The surface this nanobody covers, on a bacterial DUF4440 domain-containing protein, is a patchwork of helices, strands and loops.

Target: MSNDEQAIRTLIDTWMSASRRGDTAVVLDLMTDDVVFMTPGRPPFGKVAFAAMSAQMQNVQMEGTAEIEELQVAGDWAFVRNHLNITIRPPGEAAPVHYAGYTLTILRKDASGRWRLSRDANLVAPKV

Starting nanobody: QVQLVESGGGLVQPGGSLRLSCVASGFDTNLAIDNWFRQAPGKEREFVAGVRGGTGKTYYADSVKGRFTVSRDDAKNTVYLQMNSLKPEDTGVYYCKRIDVGLFGSLWGQGTQVTVSS

Co-folded model of the target and the binder:
């Protein structure tokens, strides 16, 4: 495994763990300033909107994994196809809720050699 | 900006009905889990009802089953709580809470007062 591949795998692990604990500063530092997130049903949004939404929220207990199914590095660019699994235990005595689906993530390496998430297309949906 | 705003509370006699609304802004409703909680004076917030995005599945506390109905209007990004056959025990501040699966977070609304009294 190349140093670039290991850095990208570490970035994804750090993203997932920081997201679960609500560490917005860590998550923001893992993305480029011009990042674009794409999800079904709403317009693409960037880093400023991500930061604003995260700052207003309280952390929620979620279990989640990101399984890398494809990782390709081409110079200062890379892409990753992840399969995400997310489980949430809502309040009350409701059964757990499961979400799953693929993401396609584009990453950039900056002049200092640091990788950051630049584009993310998210196809996660409720499991029936 | 993300925000949840409840409305529709008020004073009602026992046996009456109210419909609460919770308007969400800045959220994607596909990956949302919406809940209603209530807080009586001197008590902790308690779960009342919930509805899940995507499947539309609903859940109720035993104390409200058969009397309350939770629903969503995805086009308006609004969650409703229809409260029928109201009892004095239903008095309290009603809060909506949304879990946003995509952002690994949750948000509370500011609450709306419901008072059931003769």
């Amino acid at each position: 495994m190349s140093n670039d591949e290991q850095a990208i795998r570490t970035l994804i692990d750090t993203w997932m763990s920081a997201s679960r604990r609500g560490d917005t500063a860590v998550v923001l530092d893992l993305m480029t300033d011009d990042v674009v997130f794409m999800t079904p049903g709403r317009p693409p949004f960037g880093k400023v909107a991500f930061a604003a939404m995260s700052a207003q929220m309280q952390n929620v207990q979620m279990e989640g994994t990101a399984e890398i199914e494809e990782l390709q590095v081409a110079g200062d660019w890379a892409f990753v196809r992840n399969h995400l699994n997310i489980t949430i235990r809502p309040p009350g005595e409701a059964a757990p809720v499961h979400y799953a689906g693929y993401t396609l993530t584009i990453l950039r390496k900056d002049a200092s050699g640091r990788w950051r998430l630049s584009r993310d297309a998210n196809l996660v949906a409720p499991k029936v | 900006q993300v925000q949840l705003v409840e409305s529709g509370g008020g004073l009602v006699q026992p046996g009456g009905s109210l419909r609460l609304s919770c308007v969400a802004s800045g959220f994607d409703t596909n990956l949302a889990i919406d809940n209603w909680f209530r807080q009586a004076p001197g008590k902790e917030r308690e779960f009342v009802a919930g509805v899940r995005g995507g499947t539309g599945k609903t859940y109720y506390a035993d104390s409200v089953k058969g009397r309350f109905t939770v629903s969503r209007d995805d086009a308006k990004n609004t969650v409703y709580l229809q409260m029928n056959s109201l009892k004095p025990e239903d008095t309290g501040v009603y809060y909506c809470k949304r879990i946003d699966v995509g952002l690994f977070g949750s948000l509370w609304g500011q609450g709306t007062q419901v008072t059931v009294s003769s």

Structures and effects alike are computed, by comparing predicted interfaces, and nothing is measured. Residues are numbered sequentially along each chain, not by an antibody scheme. Changed residues are the binder's, and the partners they touch are the target's.

Phe104, in CDR3, packs against the target's Ser19, Arg20, Met62 and Ile86. Does F104W leave predicted binding unchanged?

No, it goes up, and this mutant becomes the running best. Trp104 trades Ile86 for Met16 and gains a backbone hydrogen bond with Val60. The larger ring probably fills this methionine-lined site better.

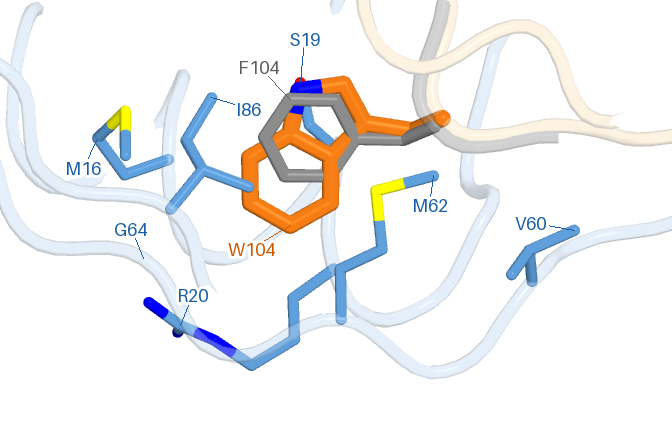
F104W beside Met16, Ser19, Arg20 and Met62, with the old side chain gray, the new one orange and target residues blue. Throughout, dashed lines are the polar contacts of just the one model drawn; the discussion ignores those that don't recur across predictions.

Gly54 (CDR2) grazes Pro126, while Asp100 (CDR3) salt-bridges Arg42 and touches Met57. How is modelled binding affected by G54I with D100G?

Negatively. Ile54 packs against Pro126, but Gly100 cannot pair with Arg42, and the binder shifts. The lost charge pair is a plausible, unisolated cause.

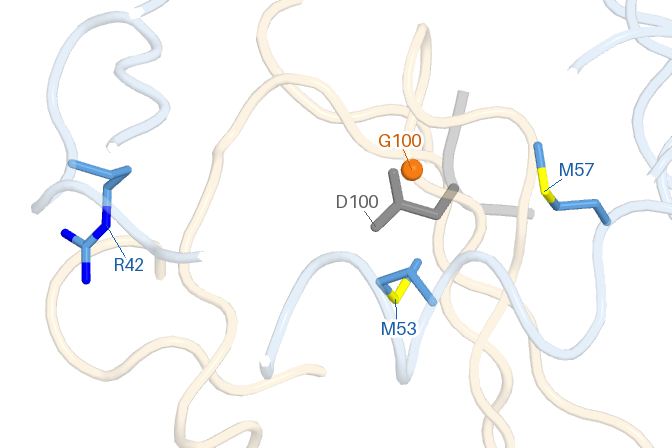
D100G near Arg42, Met53 and Met57.

Ile33 (CDR1) touches Pro90 and Tyr99. In CDR3, Leu103 meets Phe50, Met53 and Met57, and Ser106 hydrogen-bonds backbone to backbone with Gln58. Does the I33L, L103I, S106F mutant retain, exceed or fall short of the running best's predicted binding?

It falls far short. Ile103 adds Phe45 and Phe106 lies along Gln58 to Val60, but Leu33 hardly reaches its partners. The looser fit at 33 may outweigh those gains.

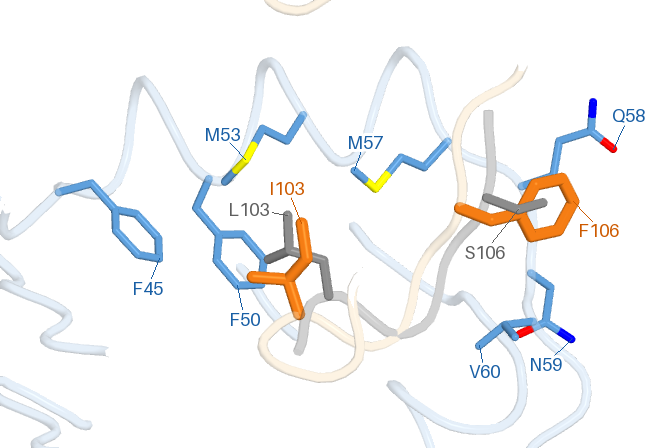
L103I and S106F near Phe45, Phe50, Gln58 and Val60.

Within CDR3, Asp100 pairs with Arg42, Val101 nestles against Met62, Ile86 and Tyr99, and Gly105 skims Met57, Gln58, Val60 and Met62. What verdict describes the predicted consequence of D100E, V101T and G105T?

Decline, and a steep one. No reliable placement emerges, so there are no contacts to interpret. A hydroxyl among nonpolar neighbors at 101, or crowding at 105, could be responsible.

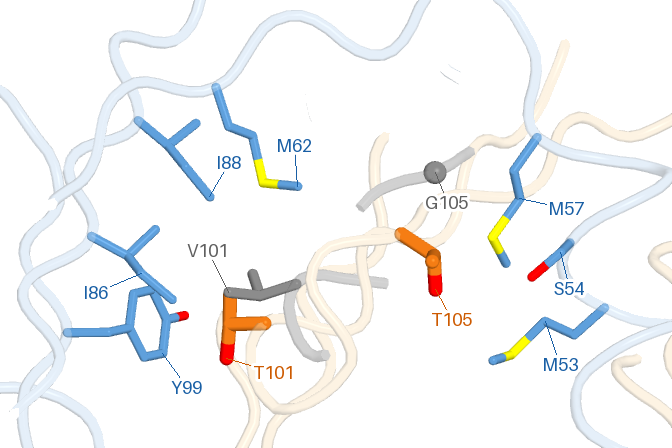
V101T and G105T near Met57, Met62, Ile86 and Tyr99.

Leu31 (CDR1) rests on Tyr99. In CDR2, Arg52 pairs with Glu93 and touches Val97, and Tyr59 lies against Gly92 and Glu93. Do L31F, R52F and Y59Q leave computed binding unchanged?

No, it drops sharply. Phe31 moves to Val124, Phe52 keeps only Val97, and Gln59 makes just glancing contact. A weakened hold on the target's Pro90 to Glu93 loop may explain it.

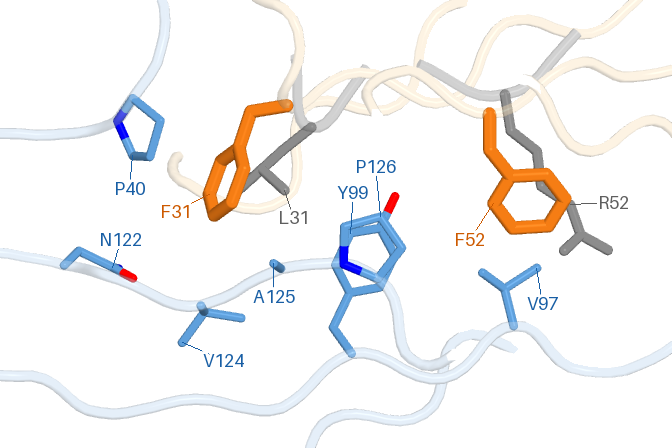
L31F and R52F near Val97, Tyr99 and Val124.

Ile33 packs against Pro90 and Tyr99, and Gly105 sits close to Met57 and Val60. How is predicted binding affected by I33V with G105F?

Very negatively, and the complex cannot be modelled with confidence. A phenyl ring may not fit where glycine sat, though shortening residue 33 could also contribute.

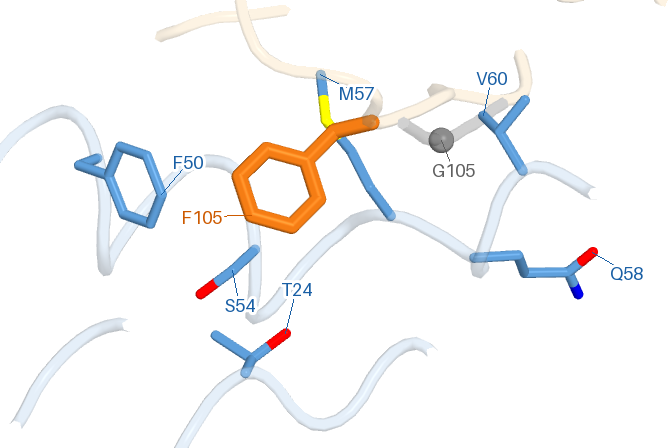
G105F near Ser54, Met57, Gln58 and Val60.

Leu107, in CDR3, leans on Gln56. Does L107R retain, exceed or fall short of the running best's modelled binding?

It falls short. Arg107 only brushes Met53, Gln56 and Met57, and the binder's Val2 also stops packing against Gln56. Compact leucine probably suits this uncharged patch better than a long, charged chain.

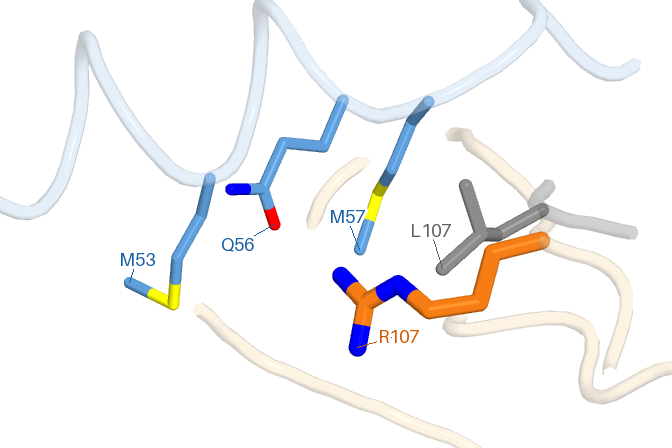
L107R near Met53, Gln56 and Met57.

Tyr59 touches Gly92 and Glu93, Leu103 meets Phe50, Met53 and Met57, and Leu107 meets Gln56. What is expected of binding with Y59W, L103W and L107E?

Decline, a large one. Trp59 gains a hydrogen bond to Pro91's backbone, but Trp103 leaves Phe50 and Met57 for Arg42 and Phe45, Glu107 nearly loses Gln56, and the binder repositions. Tryptophan may be too bulky at 103.

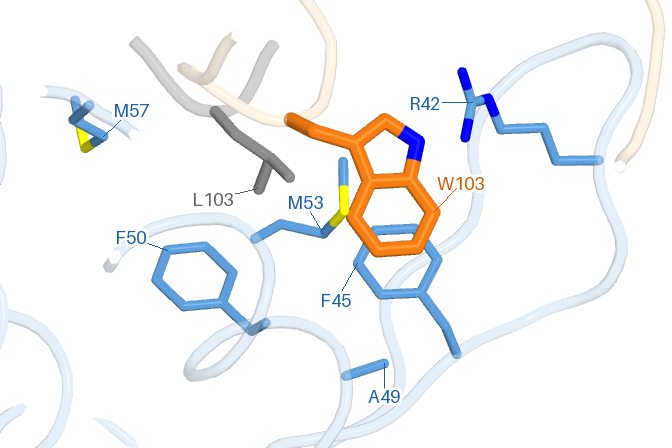
L103W near Arg42, Phe45, Phe50 and Met53.

In CDR3, Ile99 touches Val60 and Ile88, Gly105 skims Met57 and Gln58, and Leu107 touches Gln56. Do I99L, G105D and L107Y leave predicted binding unchanged?

No, it plunges, with no dependable model of the complex. Threonine, phenylalanine and aspartate at 105 all share this result, suggesting a need for glycine, although each comes with other changes.

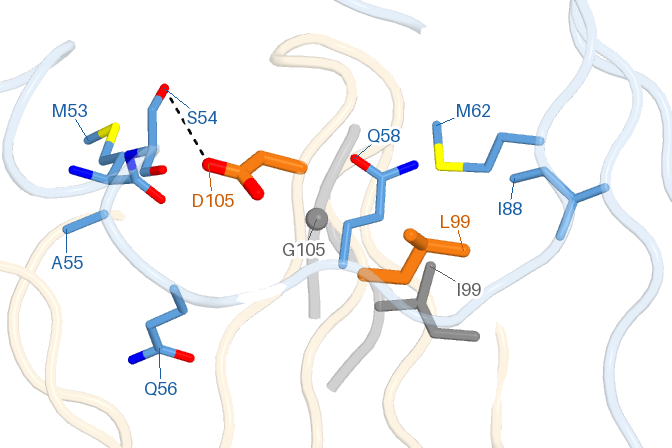
G105D and I99L near Gln56, Gln58, Met62 and Ile88.

In CDR2, Thr55 touches Pro126, and Lys57 has no consistent partner. How is computed binding affected by T55I with K57R?

Positively, and both changes join the running best. Ile55 extends its packing to Val128, and Arg57 takes over the Glu93 salt bridge from the binder's Arg52. Either the added nonpolar contact or the new pairing could account for the gain.

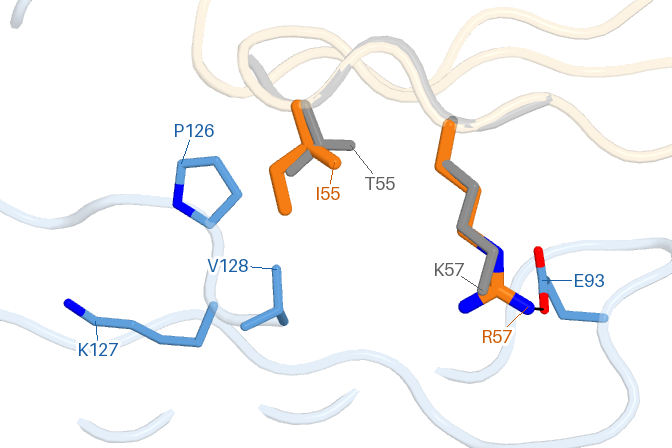
T55I and K57R near Glu93, Pro126 and Val128.

Phe27 (CDR1) touches Met57, Ile33 meets Pro90 and Tyr99, and Tyr59 spans Pro90, Gly92 and Glu93. Does the F27L, I33K, Y59F mutant retain, exceed or fall short of the running best's predicted binding?

It falls well short. Leu27 makes little contact and Phe59 keeps only Glu93. Lys33 pairs with Glu93, but the binder's Arg57 and Asp100 lose their salt bridges. A charge beside nonpolar Ile88 and Pro90 may be costly.

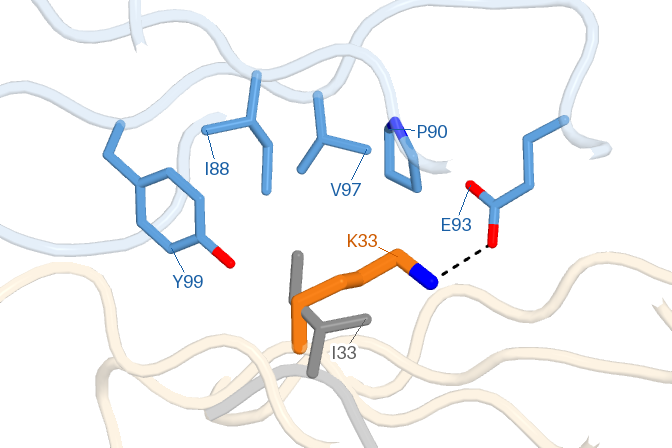
I33K near Ile88, Pro90 and Glu93.

Asp28 (CDR1) hydrogen-bonds to Thr39 and touches Arg42. Arg52 packs against Val97 and Tyr99 and bonds to His98's backbone, while Arg57 pairs with Glu93. What verdict describes the predicted effect of D28N, R52V and R57E?

None, or nearly so, and the running best stays. Asn28 loosens, Val52 keeps only Val97, and Glu57 has no regular partner. The lost polar bonds may be worth little, or be offset by new packing, such as the binder's Val101 against Ile88.

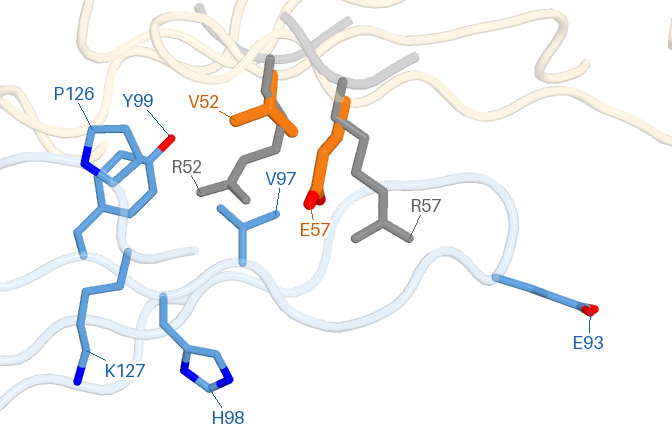
R52V and R57E near Glu93, Val97 and His98.

Asp28 contacts Thr39 and Arg42, Ala32 (CDR1) has no lasting partner, and Leu103 meets Phe50, Met53 and Met57. Do D28T, A32V and L103F leave modelled binding unchanged?

No, it rises, and all three enter the running best. Thr28 and Val32 scarcely reach the target, while Phe103 keeps leucine's partners and adds Phe45. Aromatic packing is an appealing explanation, but this mutant does not isolate it.

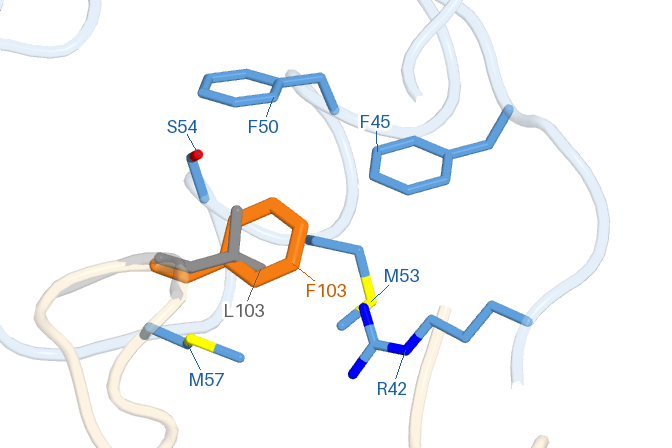
L103F near Phe45, Phe50, Met53 and Met57.

Arg52 touches Val97 and hydrogen-bonds to His98, Tyr99 and Lys127. Arg57 pairs with Glu93, and Phe103 meets Phe45, Phe50, Met53 and Met57. How is predicted binding affected by R52V, R57E and F103L?

Negatively. Val52 and Glu57 give up those polar bonds, and Leu103 loses Phe45. Since the same two CDR2 changes appeared in a roughly neutral mutant, the missing ring is the likelier cause, though the background differs.

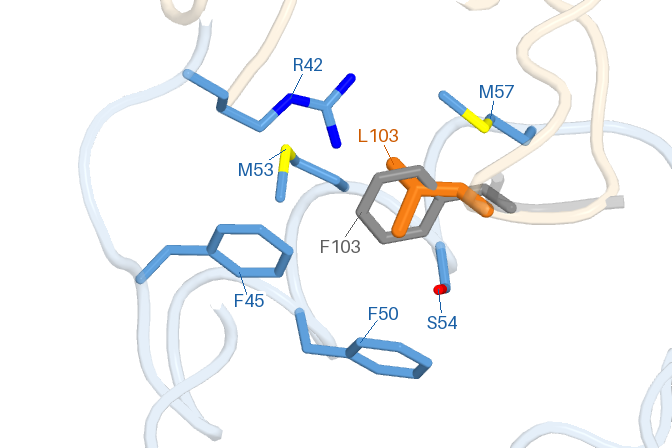
F103L near Phe45, Phe50, Met53 and Met57.

Phe103 sits among those same phenylalanines and methionines, and Ser106 bonds to Gln58's backbone. Does F103Y with S106W retain, exceed or fall short of the running best's computed binding?

It falls far short. Tyr103 loses Met57, while Trp106 keeps the backbone bond and adds contacts from Gln58 to Val60. The hydroxyl may suit the nonpolar site poorly, or bulk at 106 may strain the loop.

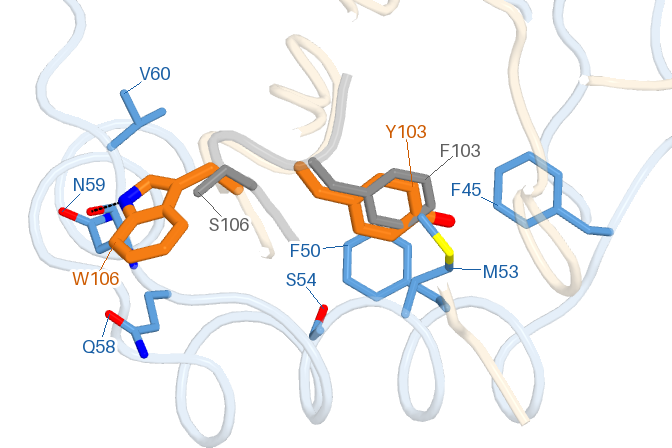
F103Y and S106W near Phe45, Phe50, Gln58 and Val60.

The best design overall carries D28T, A32V, T55I, K57R, L103F and F104W. It is predicted to bind far better than the start, with a confidently modelled interface.

Final nanobody: QVQLVESGGGLVQPGGSLRLSCVASGFTTNLVIDNWFRQAPGKEREFVAGVRGGIGRTYYADSVKGRFTVSRDDAKNTVYLQMNSLKPEDTGVYYCKRIDVGFWGSLWGQGTQVTVSS

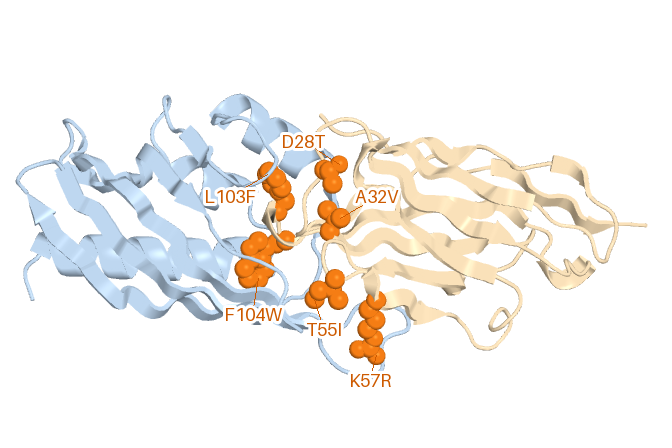
The whole final complex, with the target pale blue, the binder pale orange and side chains that differ from the start as orange spheres.

On this target, the predictions favor a largely nonpolar CDR3. Trp104, against Met16, Ser19, Arg20 and Met62, is the only gain shown by a lone change. Phe103 fits among Phe45, Phe50, Met53 and Met57, Val101 meets Met62, Ile86 and Tyr99, and Asp100 complements Arg42. Outside CDR3, they favor isoleucine at 33 against Pro90 and at 55 against Pro126 to Val128, with Tyr59 beside Glu93. The arginines at 52 and 57 look more negotiable.

The predictions disfavor arginine in place of Leu107. With less certainty, because the changes come in groups, they also disfavor replacing Gly105 or Ile33, large aromatics at 106, and tyrosine or tryptophan at 103.